# Design review: a minibinder for an ArnR1-like winged helix-turn-helix protein

The target was an ArnR1-like winged helix-turn-helix domain-containing protein from Nitrososphaerota.

Target sequence: MSKHQYRSEMGIISDILRVVLDCDRHGTIISSISRSANLSHYTAIEKCQKLIDFGLMKSTNDGRTRTFTITEKGIHFFQELQKFLETVQEIKIRY

Starting binder sequence: HEEEEELEELEELIELMEEMIERLRKQLEELFKVFKEDNGDGGGKGTEELLREFLKEYRAEVKNLEKKIEELEEEKKKEKKEKEKKKK

Backbone model:
Amino acid sequence: MSKHQYRSEMGIISDILRVVLDCDRHGTIISSISRSANLSHYTAIEKCQKLIDFGLMKSTNDGRTRTFTITEKGIHFFQELQKFLETVQEIKIRY
Amino acid sequence: HEEEEELEELEELIELMEEMIERLRKQLEELFKVFKEDNGDGGGKGTEELLREFLKEYRAEVKNLEKKIEELEEEKKKEKKEKEKKKK
């Protein structure tokens, strides 16, 4: 029995940051984030903008394409978020 | 002897759950520290909503554990009463 069927807001943020982090310095486009993080196009844009506003991500426009990259603050946040989510998962499996 | 062992198991389980609550609290504090590293304020306005979502999830997990602890404490109380009745 899995409790991963429904994803929390923190889980969604973690997935987005992981996708962007894995793409290194080339950046990630919104369609890749949407597919890899399993989000609608509209939701992916909304969440990415919030993460940019928080300083966890940034985007650049290279002529015709907007790409997203993770910031150093975003990497630090992702690492701490992983620790928190692992504890939450442990609680749900155990208790 | 089994009755005493059951009480000890309940007490240990309660202690483990309390430990998990403390671990969550500390981890949440570390997450909030990332947002408190303000660089002269370039983006404080949008963070309030995100912090509320983190707090909501934290509180839900803690409330779930506290409910479980309360149930175990009640079970422990009942076991002690039954043990005392048998001694009389």

Every structure and every verdict on binding came from a computed prediction, not a measurement.

## 1. E53->F

E53, in the binder's second helix, lay against target E9. With phenylalanine there, the design ranked worse than the starting sequence, which remained the parent. The ring still touched E9, but binder F35 and T47 left target F54, F35 picked up target K73, and binder E61 lost its salt bridge to target K92. A bulky hydrophobic group at this polar spot may have shifted the binder.

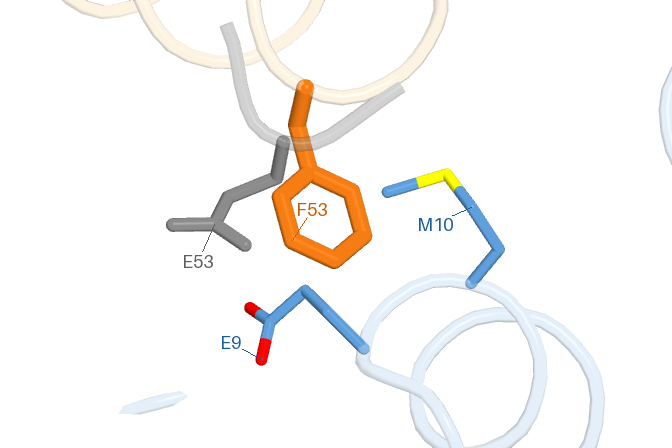
E53->F beside target E9 and M10, with the old side chain in gray, the new one in orange and target residues in blue. The close-ups each come from a single predicted structure, whose polar contacts are dashed; only those that persist from model to model count as bonds in the text.

## 2. F35->H

At the end of the binder's first helix, F35 rested on target F54 and F77. The histidine design ranked far worse and was dropped. It could not be placed on the target with confidence, so its contacts were unknown. A polar ring probably made a poor partner for these hydrophobic side chains.

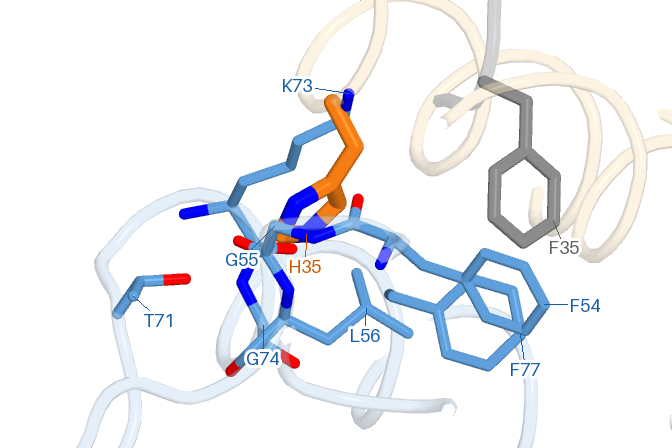
F35->H laid onto the parent's pose, near target F54, L56, K73 and F77.

## 3. F35->L

The same binder phenylalanine, next to target F54 and F77, was replaced with leucine. This design ranked better and became the parent sequence. L35 packed against target L56 and F77 and made a backbone hydrogen bond to target K73, which binder V34 no longer touched. Taken with the histidine result, this suggested a site that needed hydrophobic character and fitted a branched chain more comfortably than a ring.

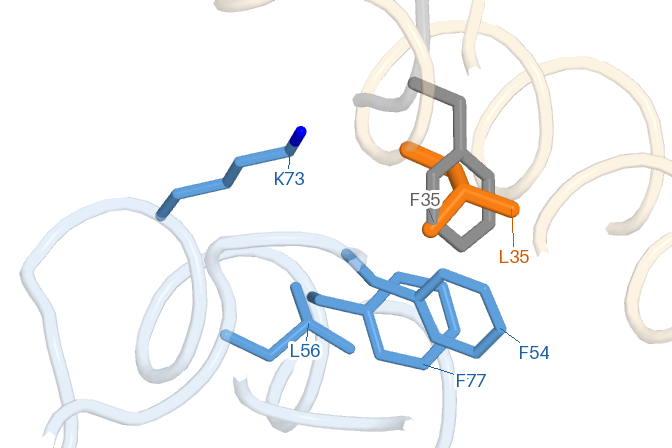
F35->L among target F54, L56, K73 and F77.

## 4. L13->Y

Binder L13, in the first helix, leaned on target Y95. Tyrosine left the ranking about the same and was not kept. It held the Y95 contact and added a hydrogen bond to the backbone of target R94. Such a bond may have gained little because it only replaced bonds to water.

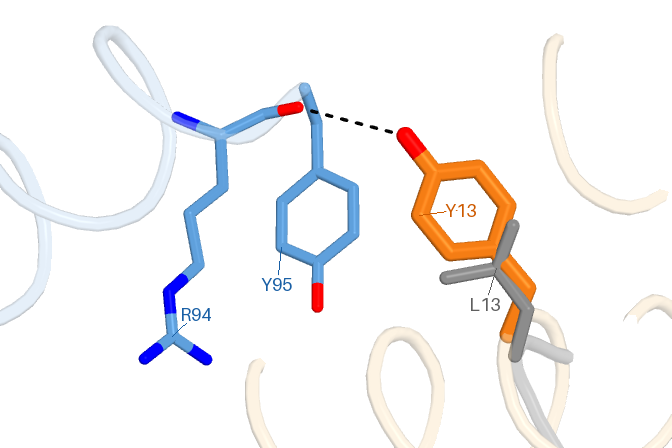
L13->Y with target R94 and Y95.

## 5. K68->S

In the parent sequence, K68 of the second helix lay along target Y95 and hydrogen-bonded to its backbone. Shortening it to serine made the design rank worse, so lysine stayed. S68 had no lasting contact with the target. It probably lacked the reach, and perhaps the positive charge, to engage the end of the target chain.

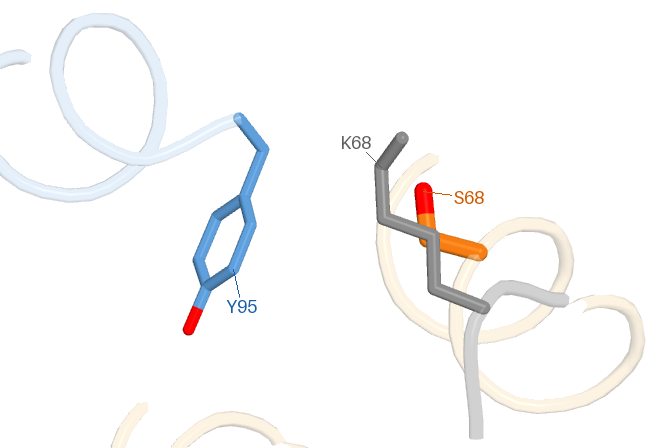
K68->S next to target Y95.

## 6. E53->Q

Binder E53, which only grazed target E9 and M10 in the parent sequence, was changed to glutamine. The ranking hardly moved, and glutamate was retained. Q53 settled against E9. The negative charge therefore seemed dispensable, and the earlier trouble with phenylalanine more likely came from its bulk or lack of polarity.

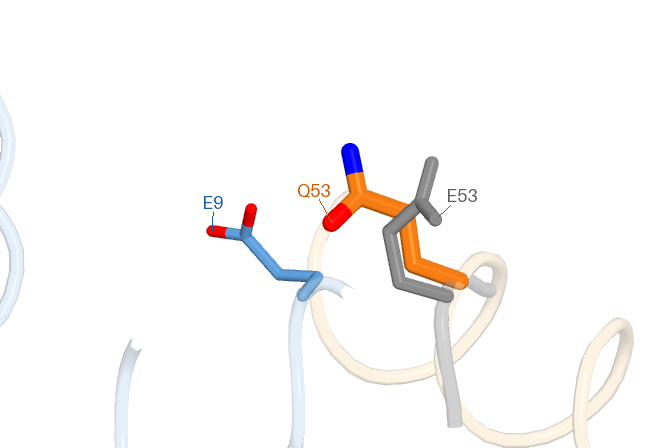
E53->Q beside target E9.

## 7. L50->F

Early in the binder's second helix, L50 met target F54. The phenylalanine design ranked level with the parent sequence and was set aside. The ring reached target I13 and F77 as well as F54, while binder E49 lost its salt bridge to target K50. The wider packing and the lost charge pair may have offset each other.

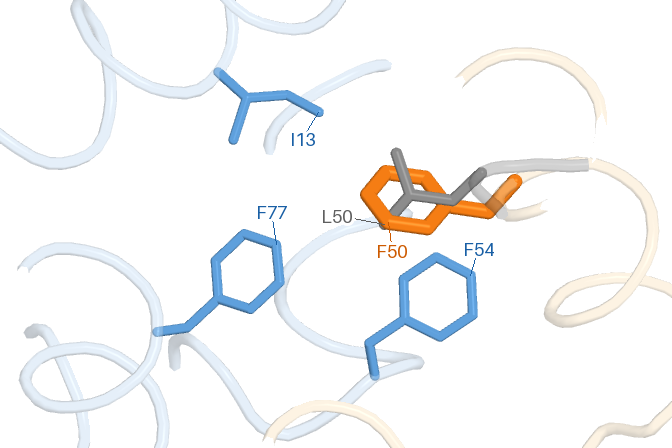
L50->F among target I13, F54 and F77.

## 8. L65->F

Farther along that helix, binder L65 sat against target I91 and Y95. Phenylalanine ranked worse here, and leucine was kept. The ring touched the same residues, so the contacts did not explain the decline. One possibility was that a larger, stiffer side chain fitted the space less well.

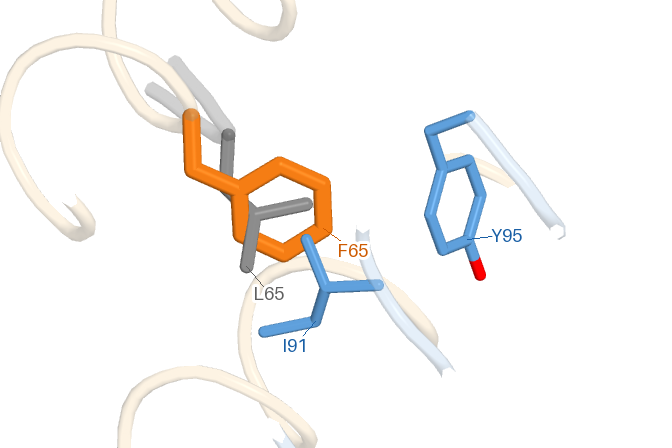
L65->F with target I91 and Y95.

## 9. L28->R

L28, in the binder's first helix, touched target F84. Arginine gave a design that ranked better, and it was carried forward with L35 as the new parent sequence.

R28 itself made no stable contact with the target. Binder M20 gained target Y95, whereas binder Q27 and L31 came away from target F84, and binder F54 from target F77. These changes offered no clear explanation. Arginine may have turned toward solvent and let the helices settle differently, or its charge may have suited the glutamate-rich binder.

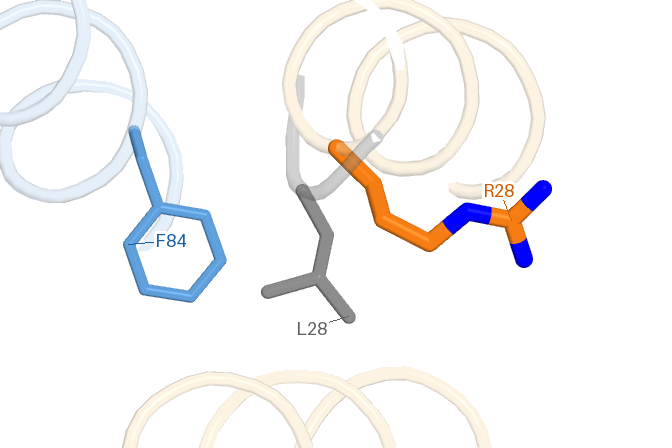
L28->R near target F84.

## 10. L31->M

Binder L31 packed from the first helix onto target F77 and E80. Methionine made no real difference to the ranking and was not adopted. It kept those partners and reached target L81. Elsewhere, binder E49 met target F54 and binder E57 met target F84, while binder L24 lost target I91. Either aliphatic side chain appeared to cover this patch adequately.

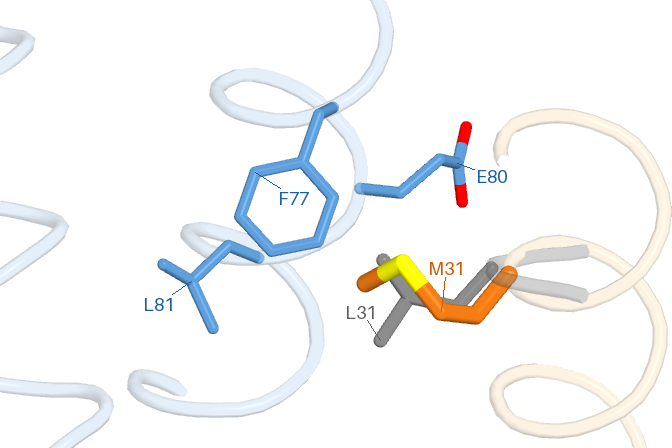
L31->M against target F77, E80 and L81.

## 11. M20->L

M20 of the binder's first helix spanned target E90, I91, R94 and Y95. The leucine design ranked about equally, leaving the parent sequence unchanged. L20 touched only I91 and Y95, and binder L24 slipped off I91. The hydrophobic contacts that leucine preserved were plausibly the useful part of this position.

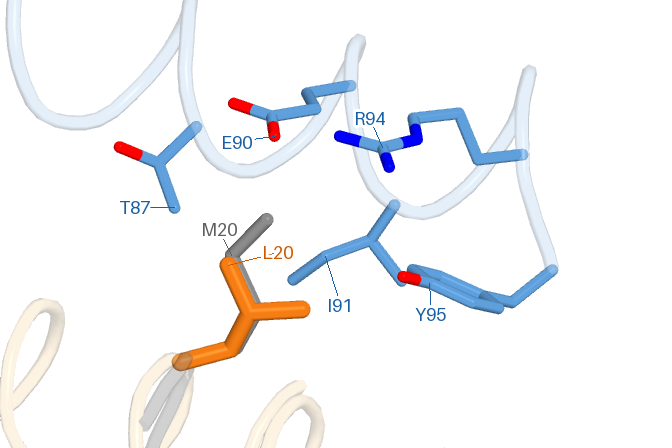
M20->L with target T87, E90, I91, R94 and Y95.

## 12. M17->L

A turn earlier, binder M17 rested on target Y95. Exchanging it for leucine was neutral in the ranking, so methionine remained. L17 still met Y95, although binder L24 again lost target I91. A hydrophobic side chain of similar size seemed sufficient beside the tyrosine ring.

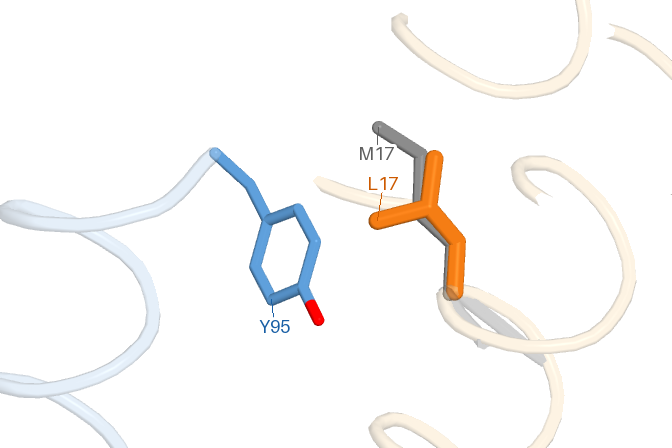
M17->L beside target Y95.

## 13. K83->Y

The binder's K83, near the far end of its second helix, had no regular partner on the target. With tyrosine, the design ranked much as before and was not taken further. Y83 also stayed clear of the target, though binder E57 gained a contact with target F84. The position was probably too remote to matter.

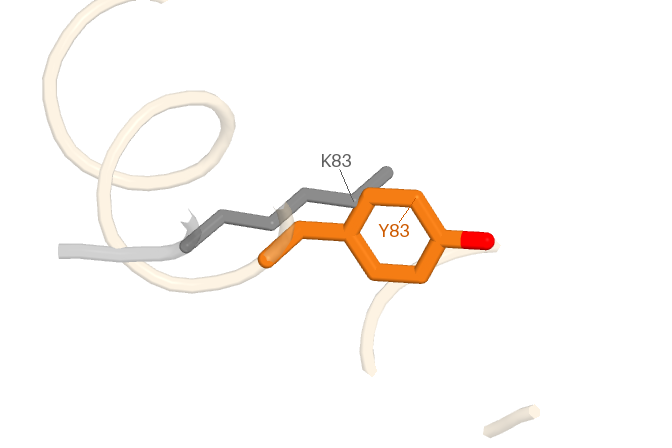
K83->Y on the binder, with no target residue close enough to be drawn.

## 14. R23->K

In the first helix, binder R23 formed a salt bridge with target E90. Lysine ranked on a par with arginine, which was retained. K23 only brushed target T87 and E90, and binder M20 lost target Y95. A long, positive side chain near E90 may have been enough without a well-defined salt bridge.

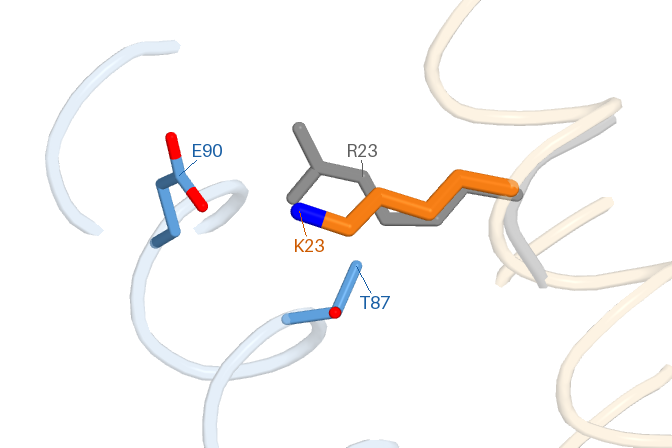
R23->K near target T87 and E90.

## 15. E30->A

E30 of the binder's first helix lay against target E80, bringing like charges close together. The alanine replacement ranked neither better nor worse and was left out. A30 still touched E80, without the charge conflict. The repulsion may have been mild, as it often is where water can screen the charges.

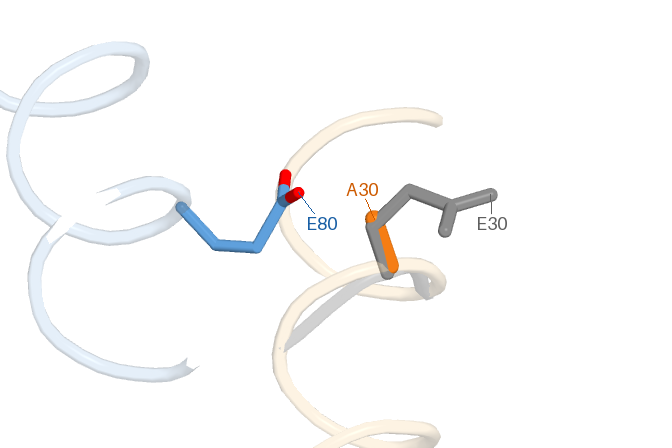
E30->A next to target E80.

## 16. G44->Q

G44, in the loop between the binder's helices, made only glancing contact with target D53. The ranking held steady with glutamine, and the parent sequence kept glycine. Q44 found no consistent partner on the target, suggesting that the added side chain faced solvent.

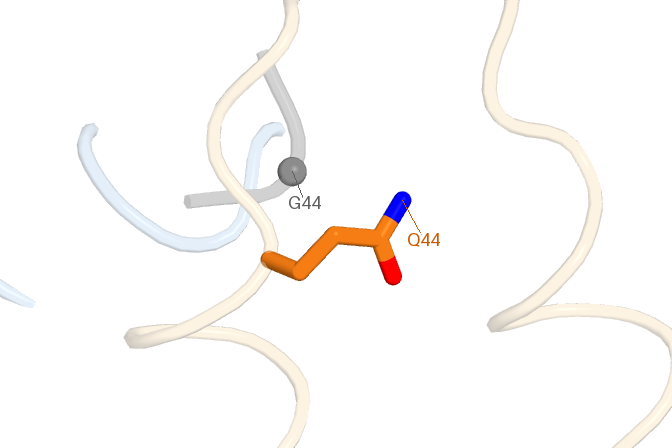
G44->Q with the old binder laid onto the new pose and no target residue near enough to be drawn.

## 17. K45->R

The neighboring loop residue, binder K45, shared a backbone-to-backbone hydrogen bond with target D53. Arginine produced a similar ranking and was not carried forward. R45 lacked that bond and merely skimmed target D53 and F54. The loop's attachment there appeared to contribute little.

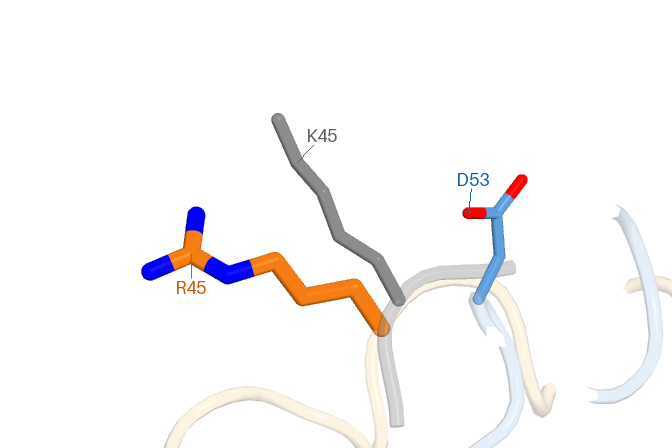
K45->R beside target D53.

## 18. E37->Y

Near the start of the loop, binder E37 lightly touched target K73 and H76. The tyrosine design ranked alongside the parent sequence without displacing it. Y37 made no persistent target contact, while binder E49 picked up target F54. Neither the acid nor the ring seemed to matter much at this edge of the interface.

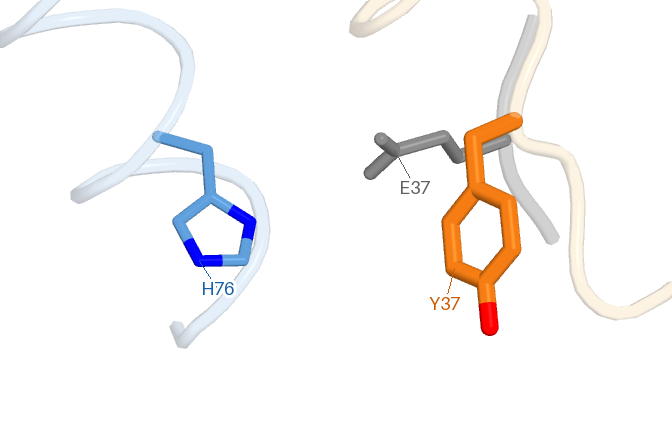
E37->Y near target H76.

## 19. R23->S

Binder R23, the salt-bridge partner of target E90, was cut back to serine. The design ranked worse, and arginine stayed. S23 had no sustained contact with the target. Binder M20 lost target Y95 and binder L24 lost target I91, while binder Q27 regained target F84. Each of those losses had also occurred in neutral designs, so the likelier cause was removing the length or positive charge that arginine and lysine shared.

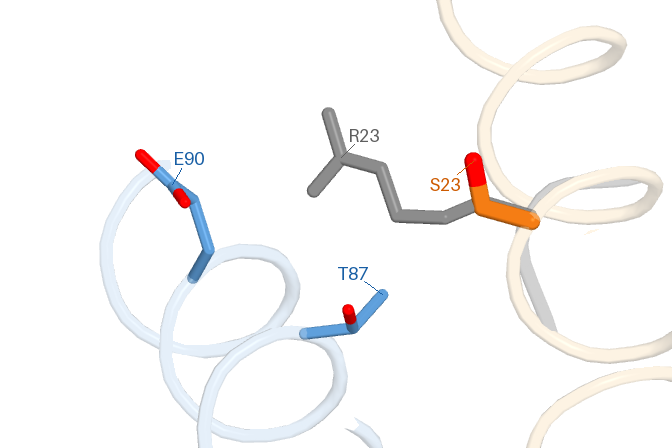
R23->S with target T87 and E90.

## The best design and what the predictions favored

The best design carried F35->L + L28->R. It ranked far better than the starting sequence, and its interface was predicted with confidence.

Final binder sequence: HEEEEELEELEELIELMEEMIERLRKQREELFKVLKEDNGDGGGKGTEELLREFLKEYRAEVKNLEKKIEELEEEKKKEKKEKEKKKK

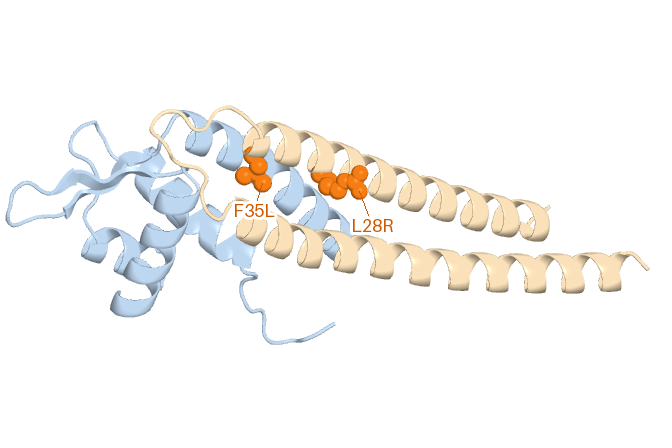
The whole final complex, with the target in pale blue, the binder in pale orange and the side chains of F35->L + L28->R as orange spheres.

The predictions favored a hydrophobic face spread over both binder helices. Binder L31, V34, L35 and L50 gathered around target F77, and binder L24, F54 and Y58 covered target F84. Binder L13, M17, M20 and L65 lined the patch formed by target I91 and Y95. Of these binder residues, L24, V34, F54 and Y58 were never replaced, so their importance was inferred from modelled contacts alone. The same held for the hydrogen bonds from binder Q27 to target K83 and T87, and from binder E57 to target S8, E9 and M10.

On the binder, leucine was the preferred side chain tried at 35 and 65, whereas 17, 20 and 31 accepted leucine or methionine, and 13 and 50 tolerated an aromatic ring. Arginine was favored over leucine at 28, for uncertain reasons. Predicted binding also benefited from long, positive side chains: arginine or lysine at 23 near target E90, and lysine at 68 against target Y95.

The binder replacements to avoid were histidine at 35 above all, then phenylalanine at 53 or 65 and serine at 23 or 68. The loop replacements, the remote tyrosine and the removal of the like-charge pair at target E80 brought no predicted gain, and added contacts alone were a poor guide to which design ranked better.